# Redesigning a minibinder against a UspA domain

The target was a UspA domain-containing protein from the TACK group, possibly a single domain of it: MEVSIRSILIPIGLKTSLSPLEFLDYLIPDKSGVEVTLMTVITLPSVTSLEQNEIEELDIVKESNKKLDESAEILSRMGFKVRKKILYSRDVAEAIIEESIQNPYDLIILIKRRKVPKFIGRSISKSVLPRIFKPILVLTME

The starting point was this 80-residue minibinder: EEFLRFLPDEDDPNVELMIVRLPNGRKIFAIYDPEDDSRFAIGEESPDGVLTLVRRFSSDATIEERKRRFFEILRELLAQ

A model of the two together, with the target as the first chain:
Amino acid sequence: MEVSIRSILIPIGLKTSLSPLEFLDYLIPDKSGVEVTLMTVITLPSVTSLEQNEIEELDIVKESNKKLDESAEILSRMGFKVRKKILYSRDVAEAIIEESIQNPYDLIILIKRRKVPKFIGRSISKSVLPRIFKPILVLTME
Amino acid sequence: EEFLRFLPDEDDPNVELMIVRLPNGRKIFAIYDPEDDSRFAIGEESPDGVLTLVRRFSSDATIEERKRRFFEILRELLAQ
């Protein structure tokens, strides 16, 4: 096992397909001591005076928790230790950047819709790639 | 460029494309086709946006050997 990859951040959304993550069986064959943090960034309605318990009852938050639970089970079946995380932010790219700075991730995996490679550099968020100095692996989904 | 030969048409649904940004800022492109493993390729984007072929995989190796080598190289690149 490569000693350099022990903590992985994977931001996901409600429509993210986890099928691209099957590559992790090949990339990290020995998963002992490897932890994956699944993270969802939720943008709350701009007009909000909601209490914490009201936020937790929003459909988007409930659906996000369900998606995280299902996704965590998939990764756990592959052998990873999994943490789940929800952040609230109006700027998803900034939330990912800040998370990458504040925590000791060794690898960040972004999952995006499949695109023809001629536009690869433009289909990835320009604000994320230049501002994170940790390795980033971009995977495609259908 | 030589790497461009490995790129799929826009409608080819079978090719997996991986983009790797290394800690030193280099962009590595990795192509994996589960139905045509002769299309395993690793390329690099130069600062001016030109994609060049970094690694081509031998067609004489078994499918599993090519997968093993492909991911070994990717792990080495990620670890610096």

Let us look first at the site. It included a helical patch of the target carrying Phe23, Tyr26 and Leu27, a strand running from Ile136 to Met141, and the charged residues Lys112, Arg114 and Lys115.

All structures here were computed, and every change in binding is a model's judgment of the interface, never a measurement. Each design made replacements in the template, meaning the best binder so far. The first template could not be placed confidently on the target.

## E16T and F71I

We begin with the binder's Glu16, in its first strand, and Phe71, in its helix; neither had contacts we could assign. Computed against the template, the pair was negative for binding. This design also lacked a reliable pose, so the cause stayed hidden.

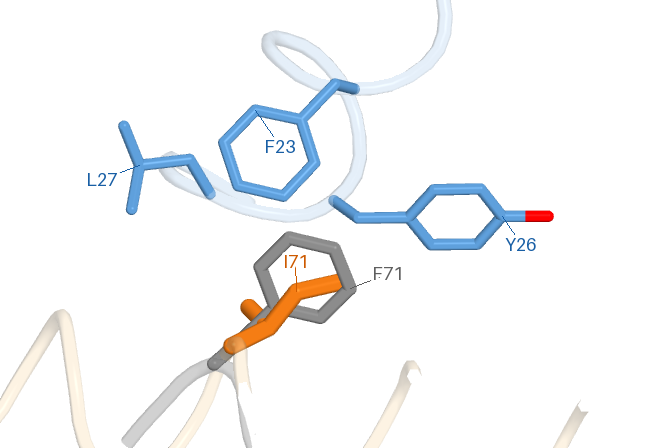
F71I beside target Phe23, Tyr26 and Leu27, with the old side chain gray, the new one orange and target residues blue. Throughout, dashed lines are the polar contacts of just the one model drawn; a bond that most other predictions lack is treated as absent in the text.

## I19F and K27S

Next came Ile19 and Lys27, in the still unplaced binder's first and second strands. Against the target, these replacements made for an essentially unchanged binder in the prediction, so the template stayed. Yet a pose emerged: Phe19 lay against target Leu129 and Val138 and formed a backbone hydrogen bond with Val138, as paired strands do. Ser27 found no lasting partner.

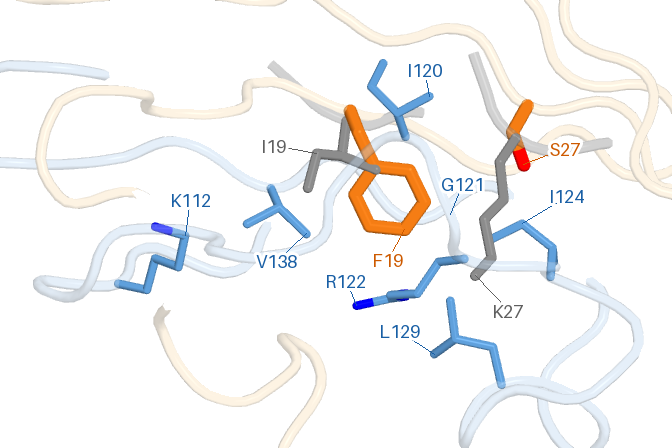
I19F and K27S, with target residues including Ile124, Leu129 and Val138.

## I19A, L74Y and L78V

This design changed the binder's Ile19 along with Leu74 and Leu78 in the helix, all without known partners. The change seemed to hurt predicted binding. No pose settled, and the three replacements could not be separated.

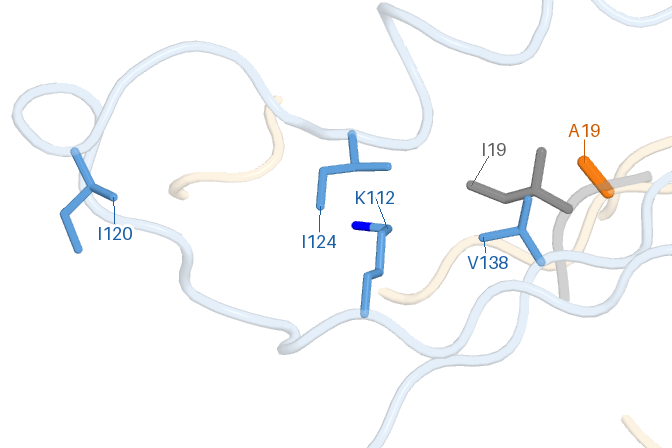
I19A near target Lys112, Ile120, Ile124 and Val138.

## P8Y and I19K

Here the binder's loop residue Pro8 changed along with Ile19, again with no earlier contacts to compare. In summary, the change was predicted to be neutral, and it was not kept. Tyr8 held no steady contact, while Lys19 rested on target Val138 and bonded to its backbone. Very different side chains could apparently support that same backbone bond.

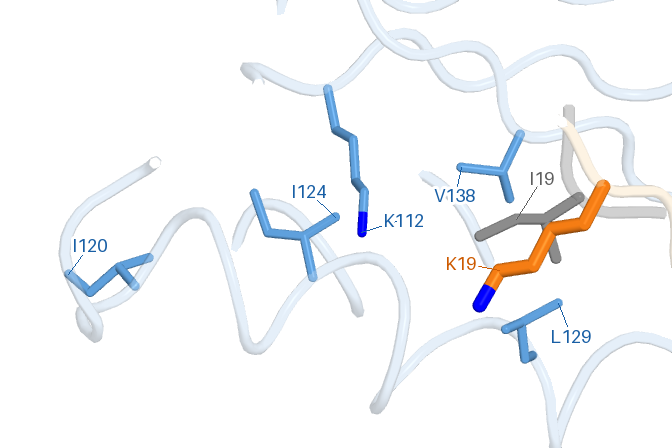
I19K near target Ile124, Leu129 and Val138.

## E10S and I19M

The binder's Glu10, another loop residue without an assigned partner, was replaced together with Ile19. Carrying both replacements, the binder was expected to attach about as firmly as before. Its position remained uncertain, and the template stood.

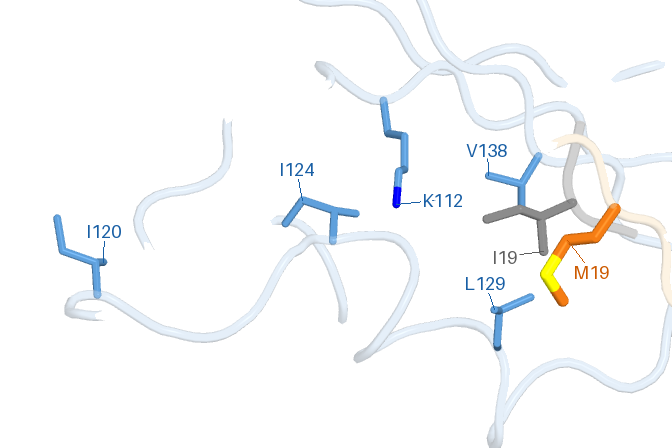
I19M near target Lys112, Leu129 and Val138.

## Y32E and L74M

Now take Tyr32 in the binder's second strand and Leu74 in its helix, both likewise unplaced. The variant was modelled to associate about as readily as the template. It offered no dependable contacts to interpret and was set aside.

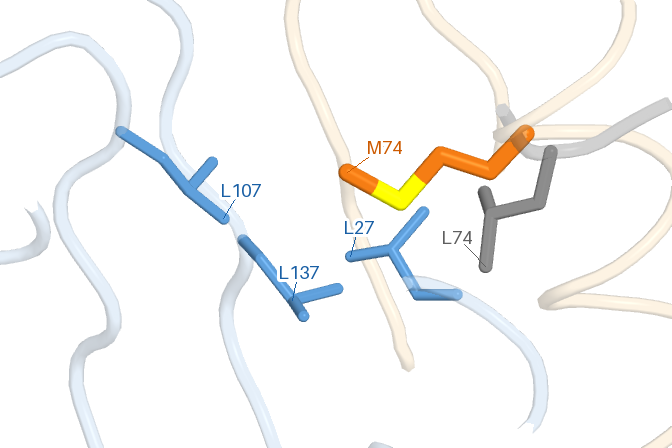
L74M near target Leu27, Leu107 and Leu137.

## E16D and R21K

These replacements preserved the charges of Glu16 and Arg21, first-strand binder residues with no established contacts. The computed outcome was positive for binding, and this became the template.

The binder now had a pose. Asp16 formed a salt bridge with target Arg114. Lys21 packed against target Leu129, hydrogen-bonded to the backbones of Leu129 and Ile132, and paired its own backbone with Ile136. Lysine offers both a greasy stem and a hydrogen-bonding tip, which may suit that spot. The two replacements plausibly secured both ends of the strand, though neither was tested alone.

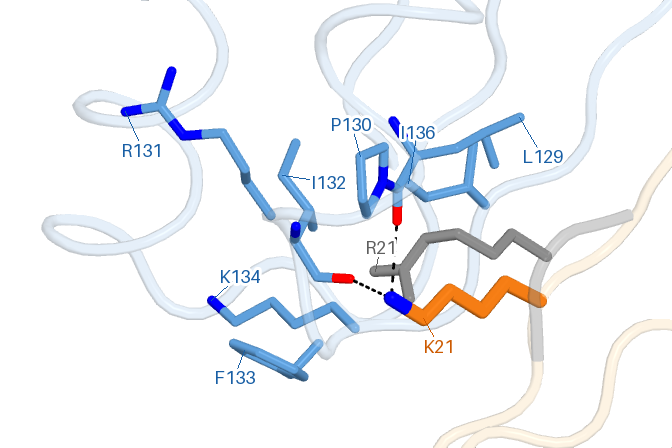
R21K among target Leu129, Ile132, Phe133 and Ile136.

## V15K, V20L and D37P

The binder's Val20, in the first strand, had touched target Ile136 and Leu137, while loop residues Val15 and Asp37 had no steady contacts. Against the target, the trio made for a better predicted binder and was carried forward.

Leu20 packed on target Leu137, Lys15 only grazed Arg114 and Thr140, and Pro37 stayed clear. The binder's Pro23 gained target Phe133 and Lys134, and its Leu74 traded target Leu27 for Leu137, although some other packing was lost. Better hydrophobic seating around that strand is one possible explanation.

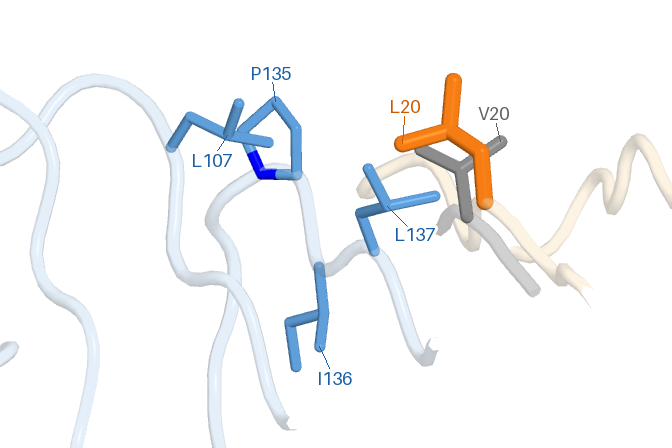
V20L beside target Pro135, Ile136 and Leu137.

## D11A and F71Q

The binder's loop residue Asp11 had no regular partner, but Phe71 had nestled among target Phe23, Tyr26, Leu27 and Leu139. In the model, the change seemed to hurt. Ala11 remained out of contact, and Gln71 kept the two aromatics but lost both leucines. A polar amide was probably a poor substitute for a ring in this oily patch.

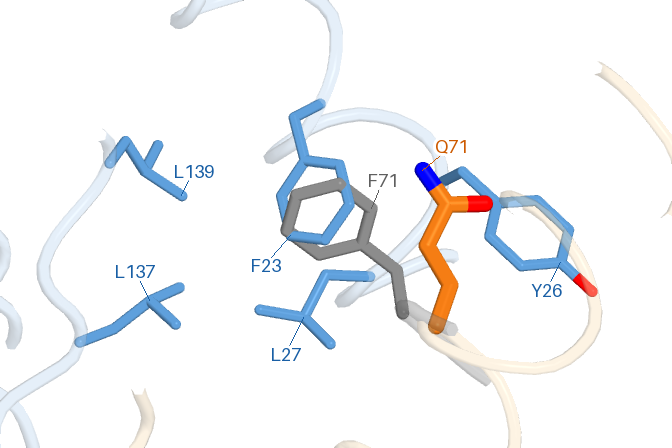
F71Q with target Phe23, Tyr26, Leu27, Leu137 and Leu139.

## E10K and R68K

The binder's Glu10 had made a backbone hydrogen bond to target Lys112, and helix residue Arg68 had leaned on target Tyr26. In summary, this was a predicted setback. Neither lysine held a contact, and the pose shifted, breaking the bridge from binder Asp16 to target Arg114 and the backbone bond from binder Leu17 to target Thr140. Reversing a charge near basic target residues may have contributed, as may losing arginine's flat group beside a ring.

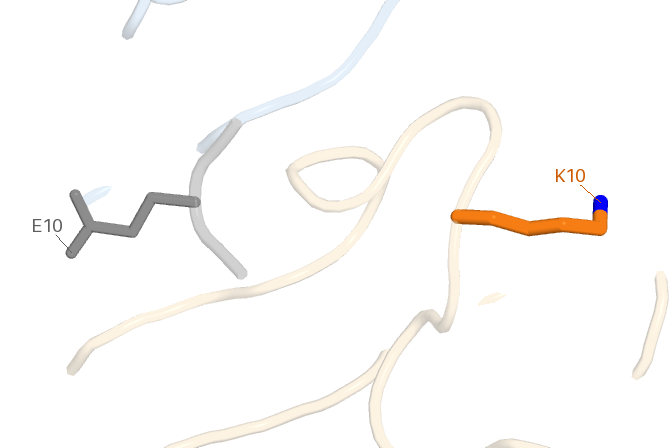
E10K, with the old binder laid onto the new pose and no target residue near enough to draw.

## E64Q and R75I

On the binder's helix, Glu64 had only brushed target Phe23. Arg75 had hydrogen-bonded to the backbone of target Tyr26 and packed against Leu27 and Pro29. Carrying these replacements, the binder was predicted to attach far less firmly. No confident pose survived. I suspect position 75, because isoleucine has neither arginine's reach nor its side-chain hydrogen bonding, but that was not isolated.

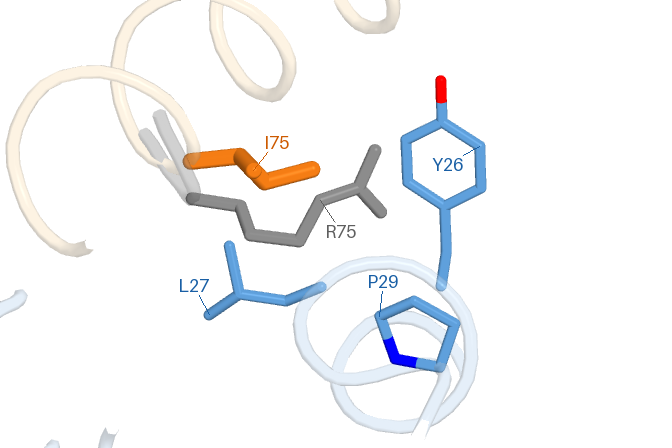
R75I beside target Tyr26, Leu27 and Pro29.

## A41I and K67I

The binder's Ala41, in the third strand, had no steady target contact, and helix residue Lys67 had rested on target Phe23. The variant was predicted to associate more readily and became the template.

Ile41 stayed off the interface, whereas Ile67 touched both Phe23 and Met141 of the target. The binder's Ile63 also reached Met141, although its Leu78 lost some packing. An uncharged, branched side chain likely suited this nonpolar surface, but Ile41 could have helped through the fold.

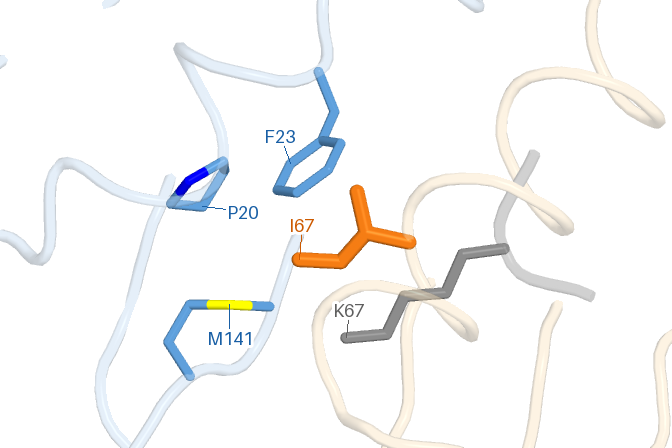
K67I with target Pro20, Phe23 and Met141.

## R5K and F29Y

Neither the binder's loop residue Arg5 nor its second-strand Phe29 had held onto the target. Computed against the template, these conservative replacements were negative for binding. Neither new residue made steady contact, while binder Ile19, Leu22 and Ile63 lost packing and Leu78 regained some. Any effect was presumably indirect.

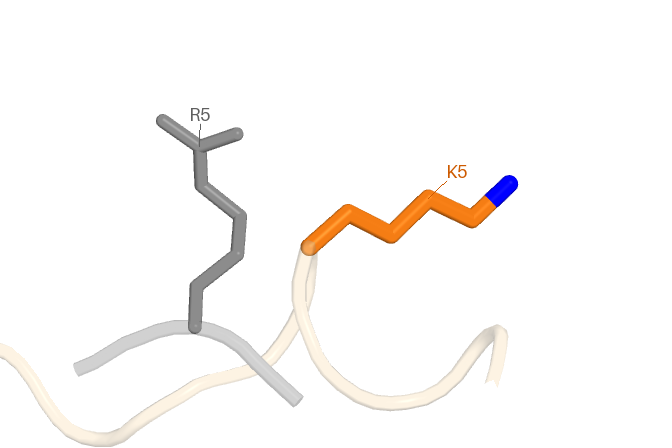
R5K, with the earlier binder superposed on the new pose and no target residue within drawing range.

## L17I and E64N

The binder's Leu17 had made a backbone hydrogen bond to target Thr140, and Glu64 had by now packed on target Phe23. Against the target, the pair made for a better binder in the prediction and was adopted.

Ile17 paired backbone to backbone with Thr140, while Asn64 let go of the target. Binder Pro13, Ile67 and Leu78 gained target Lys115, Tyr26 and Ser4 respectively, as some other packing faded. Isoleucine favors strands, which may have steadied the pairing, though removing a charge beside Phe23 could also have mattered.

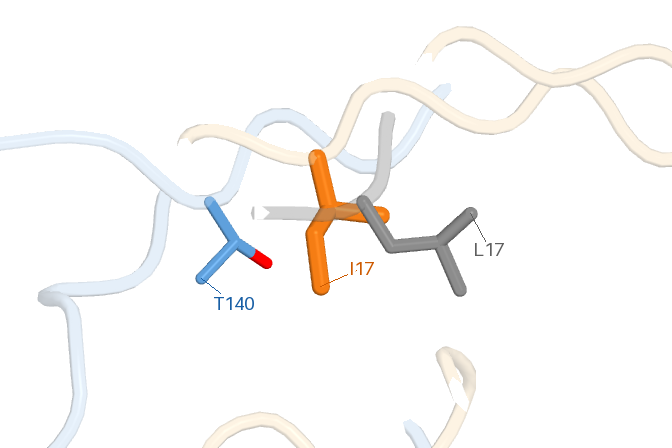
L17I next to target Thr140.

## I19M and F40N

The binder's Ile19 had bonded to the backbone of target Val138, and third-strand Phe40 had no lasting target contact. The change seemed to hurt modelled binding. Met19 kept that bond and added packing on target Leu129 and Val138, while Asn40 stayed away. The binder's contacts with target Lys115 and Ser4 vanished as others appeared. Perhaps losing Phe40 unsettled the fold; extra contacts at position 19 were no guarantee of improvement.

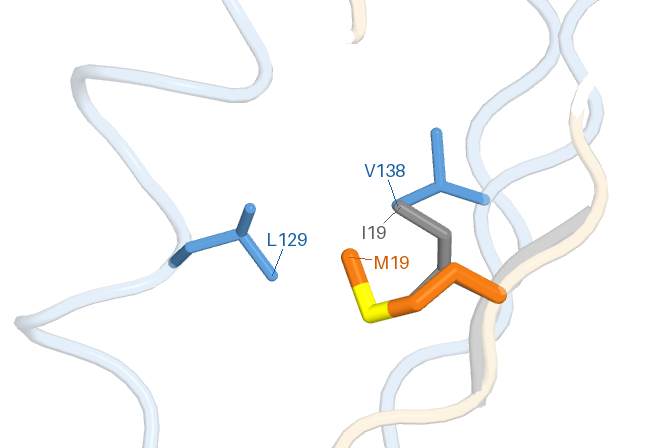
I19M beside target Leu129 and Val138.

## E1M, I19M and L74A

The binder's Glu1 had been free of the target, Ile19 had paired with target Val138, and Leu74 had lightly touched target Leu27 and Leu137. In summary, the prediction was a large setback. Met1 remained free, Met19 behaved as before, and Ala74 only skimmed Leu27. The contacts with target Lys115 and Ser4 disappeared again. Alanine may have left a gap where helix met strand, although Met19 could share the blame.

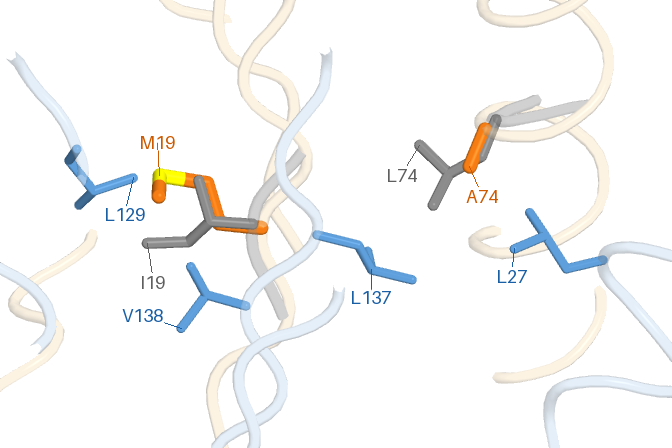
I19M and L74A with target Leu27, Leu129, Leu137 and Val138.

## I19K and L20N

In the middle of the binder's first strand, Ile19 had bonded to target Val138 and Leu20 had packed on target Leu137. Carrying both replacements, the binder was expected to attach far less firmly. It could no longer be placed with confidence. Lys19 had been tolerated in an earlier template, so suspicion fell more on Asn20, a polar residue poorly suited to strands and to a leucine neighbor.

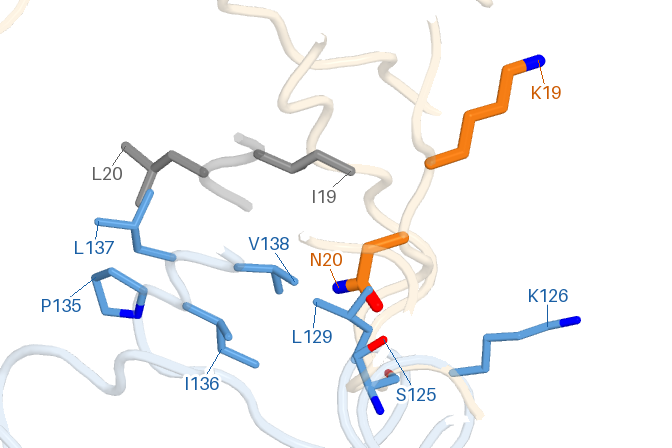
I19K and L20N laid onto the earlier design's pose, near target Leu129, Ile136, Leu137 and Val138.

## S38E and G43L

The binder's Ser38, in a loop, and Gly43, in the third strand, had no steady target partners. The variant was computed to associate far less readily. Neither new side chain engaged the target, but contacts with target Lys115, Met141 and Ser4 were lost as others formed. This hardly explained so large a drop; a leucine in glycine's place may have crowded the fold.

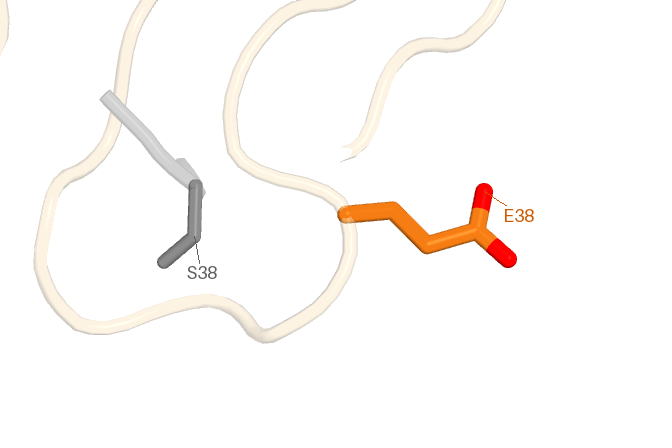
S38E, with the old binder overlaid on the new pose and no target residue close enough to show.

## Y32I and I67R

The binder's Tyr32 had just grazed target Met141, and Ile67 had packed against target Phe23 and Tyr26. Computed against the template, the pair was negative for binding. Ile32 lost touch. Arg67 packed on target Phe23 and Met141 and bonded to the backbone of Glu142, but brought its positive charge near Arg114. Repulsion may have outweighed the new bond, consistent with the earlier predicted gain when Lys67 was replaced.

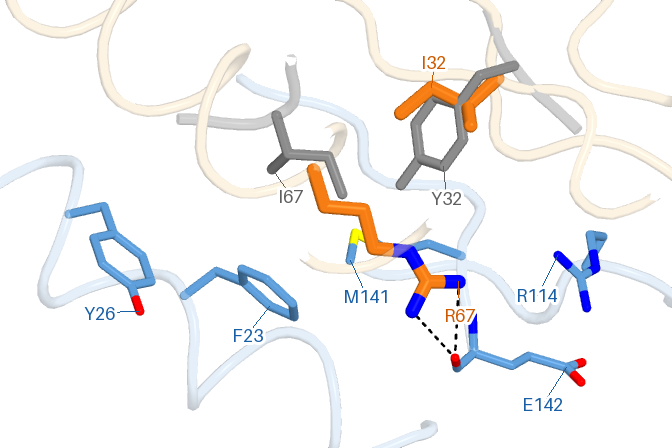
I67R and Y32I with target Phe23, Tyr26, Arg114, Met141 and Glu142.

## What this target asks of a binder

The best design was the one completed by L17I and E64N, which also retained E16D, R21K, V15K, V20L, D37P, A41I and K67I. It had a confidently modelled interface and far better predicted binding than the start.

Its sequence was: EEFLRFLPDEDDPNKDIMILKLPNGRKIFAIYDPEDPSRFIIGEESPDGVLTLVRRFSSDATINERIRRFFEILRELLAQ

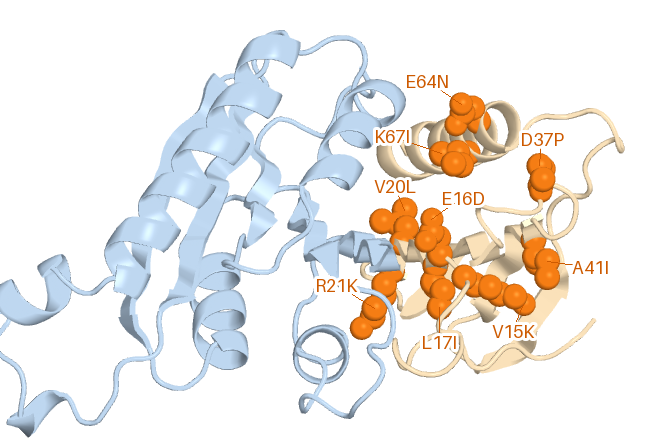
The whole final complex, with the target pale blue, the binder pale orange and side chains that differ from the start as orange spheres.

So what did the predictions favor? First, they favored a binder strand whose positions 17, 19 and 21 paired with the backbones of target Thr140, Val138 and Ile136. Isoleucine served at 17 and 19, with hydrophobic Met18 and Leu20 covering target Leu139, Met141 and Leu137. Lys21 and Pro23 held one end, around target Leu129 and Phe133, while acidic Asp9 and Asp16 met target Lys112 and Arg114 at the other.

Second, they favored a helix over target Phe23, Tyr26 and Leu27, with aliphatic Ile67, aromatic Phe71 and long arginines at 68 and 75. The binder's Leu78 extended this face to target Ile5 and Pro135.

Because replacements always came in groups, the cautions are inferences. The predictions argued against polar residues at binder positions 20 and 71, positive charge at 10 and 67, shortening Leu74 or Arg75, and casually replacing residues such as Phe40 and Gly43 that may support the fold.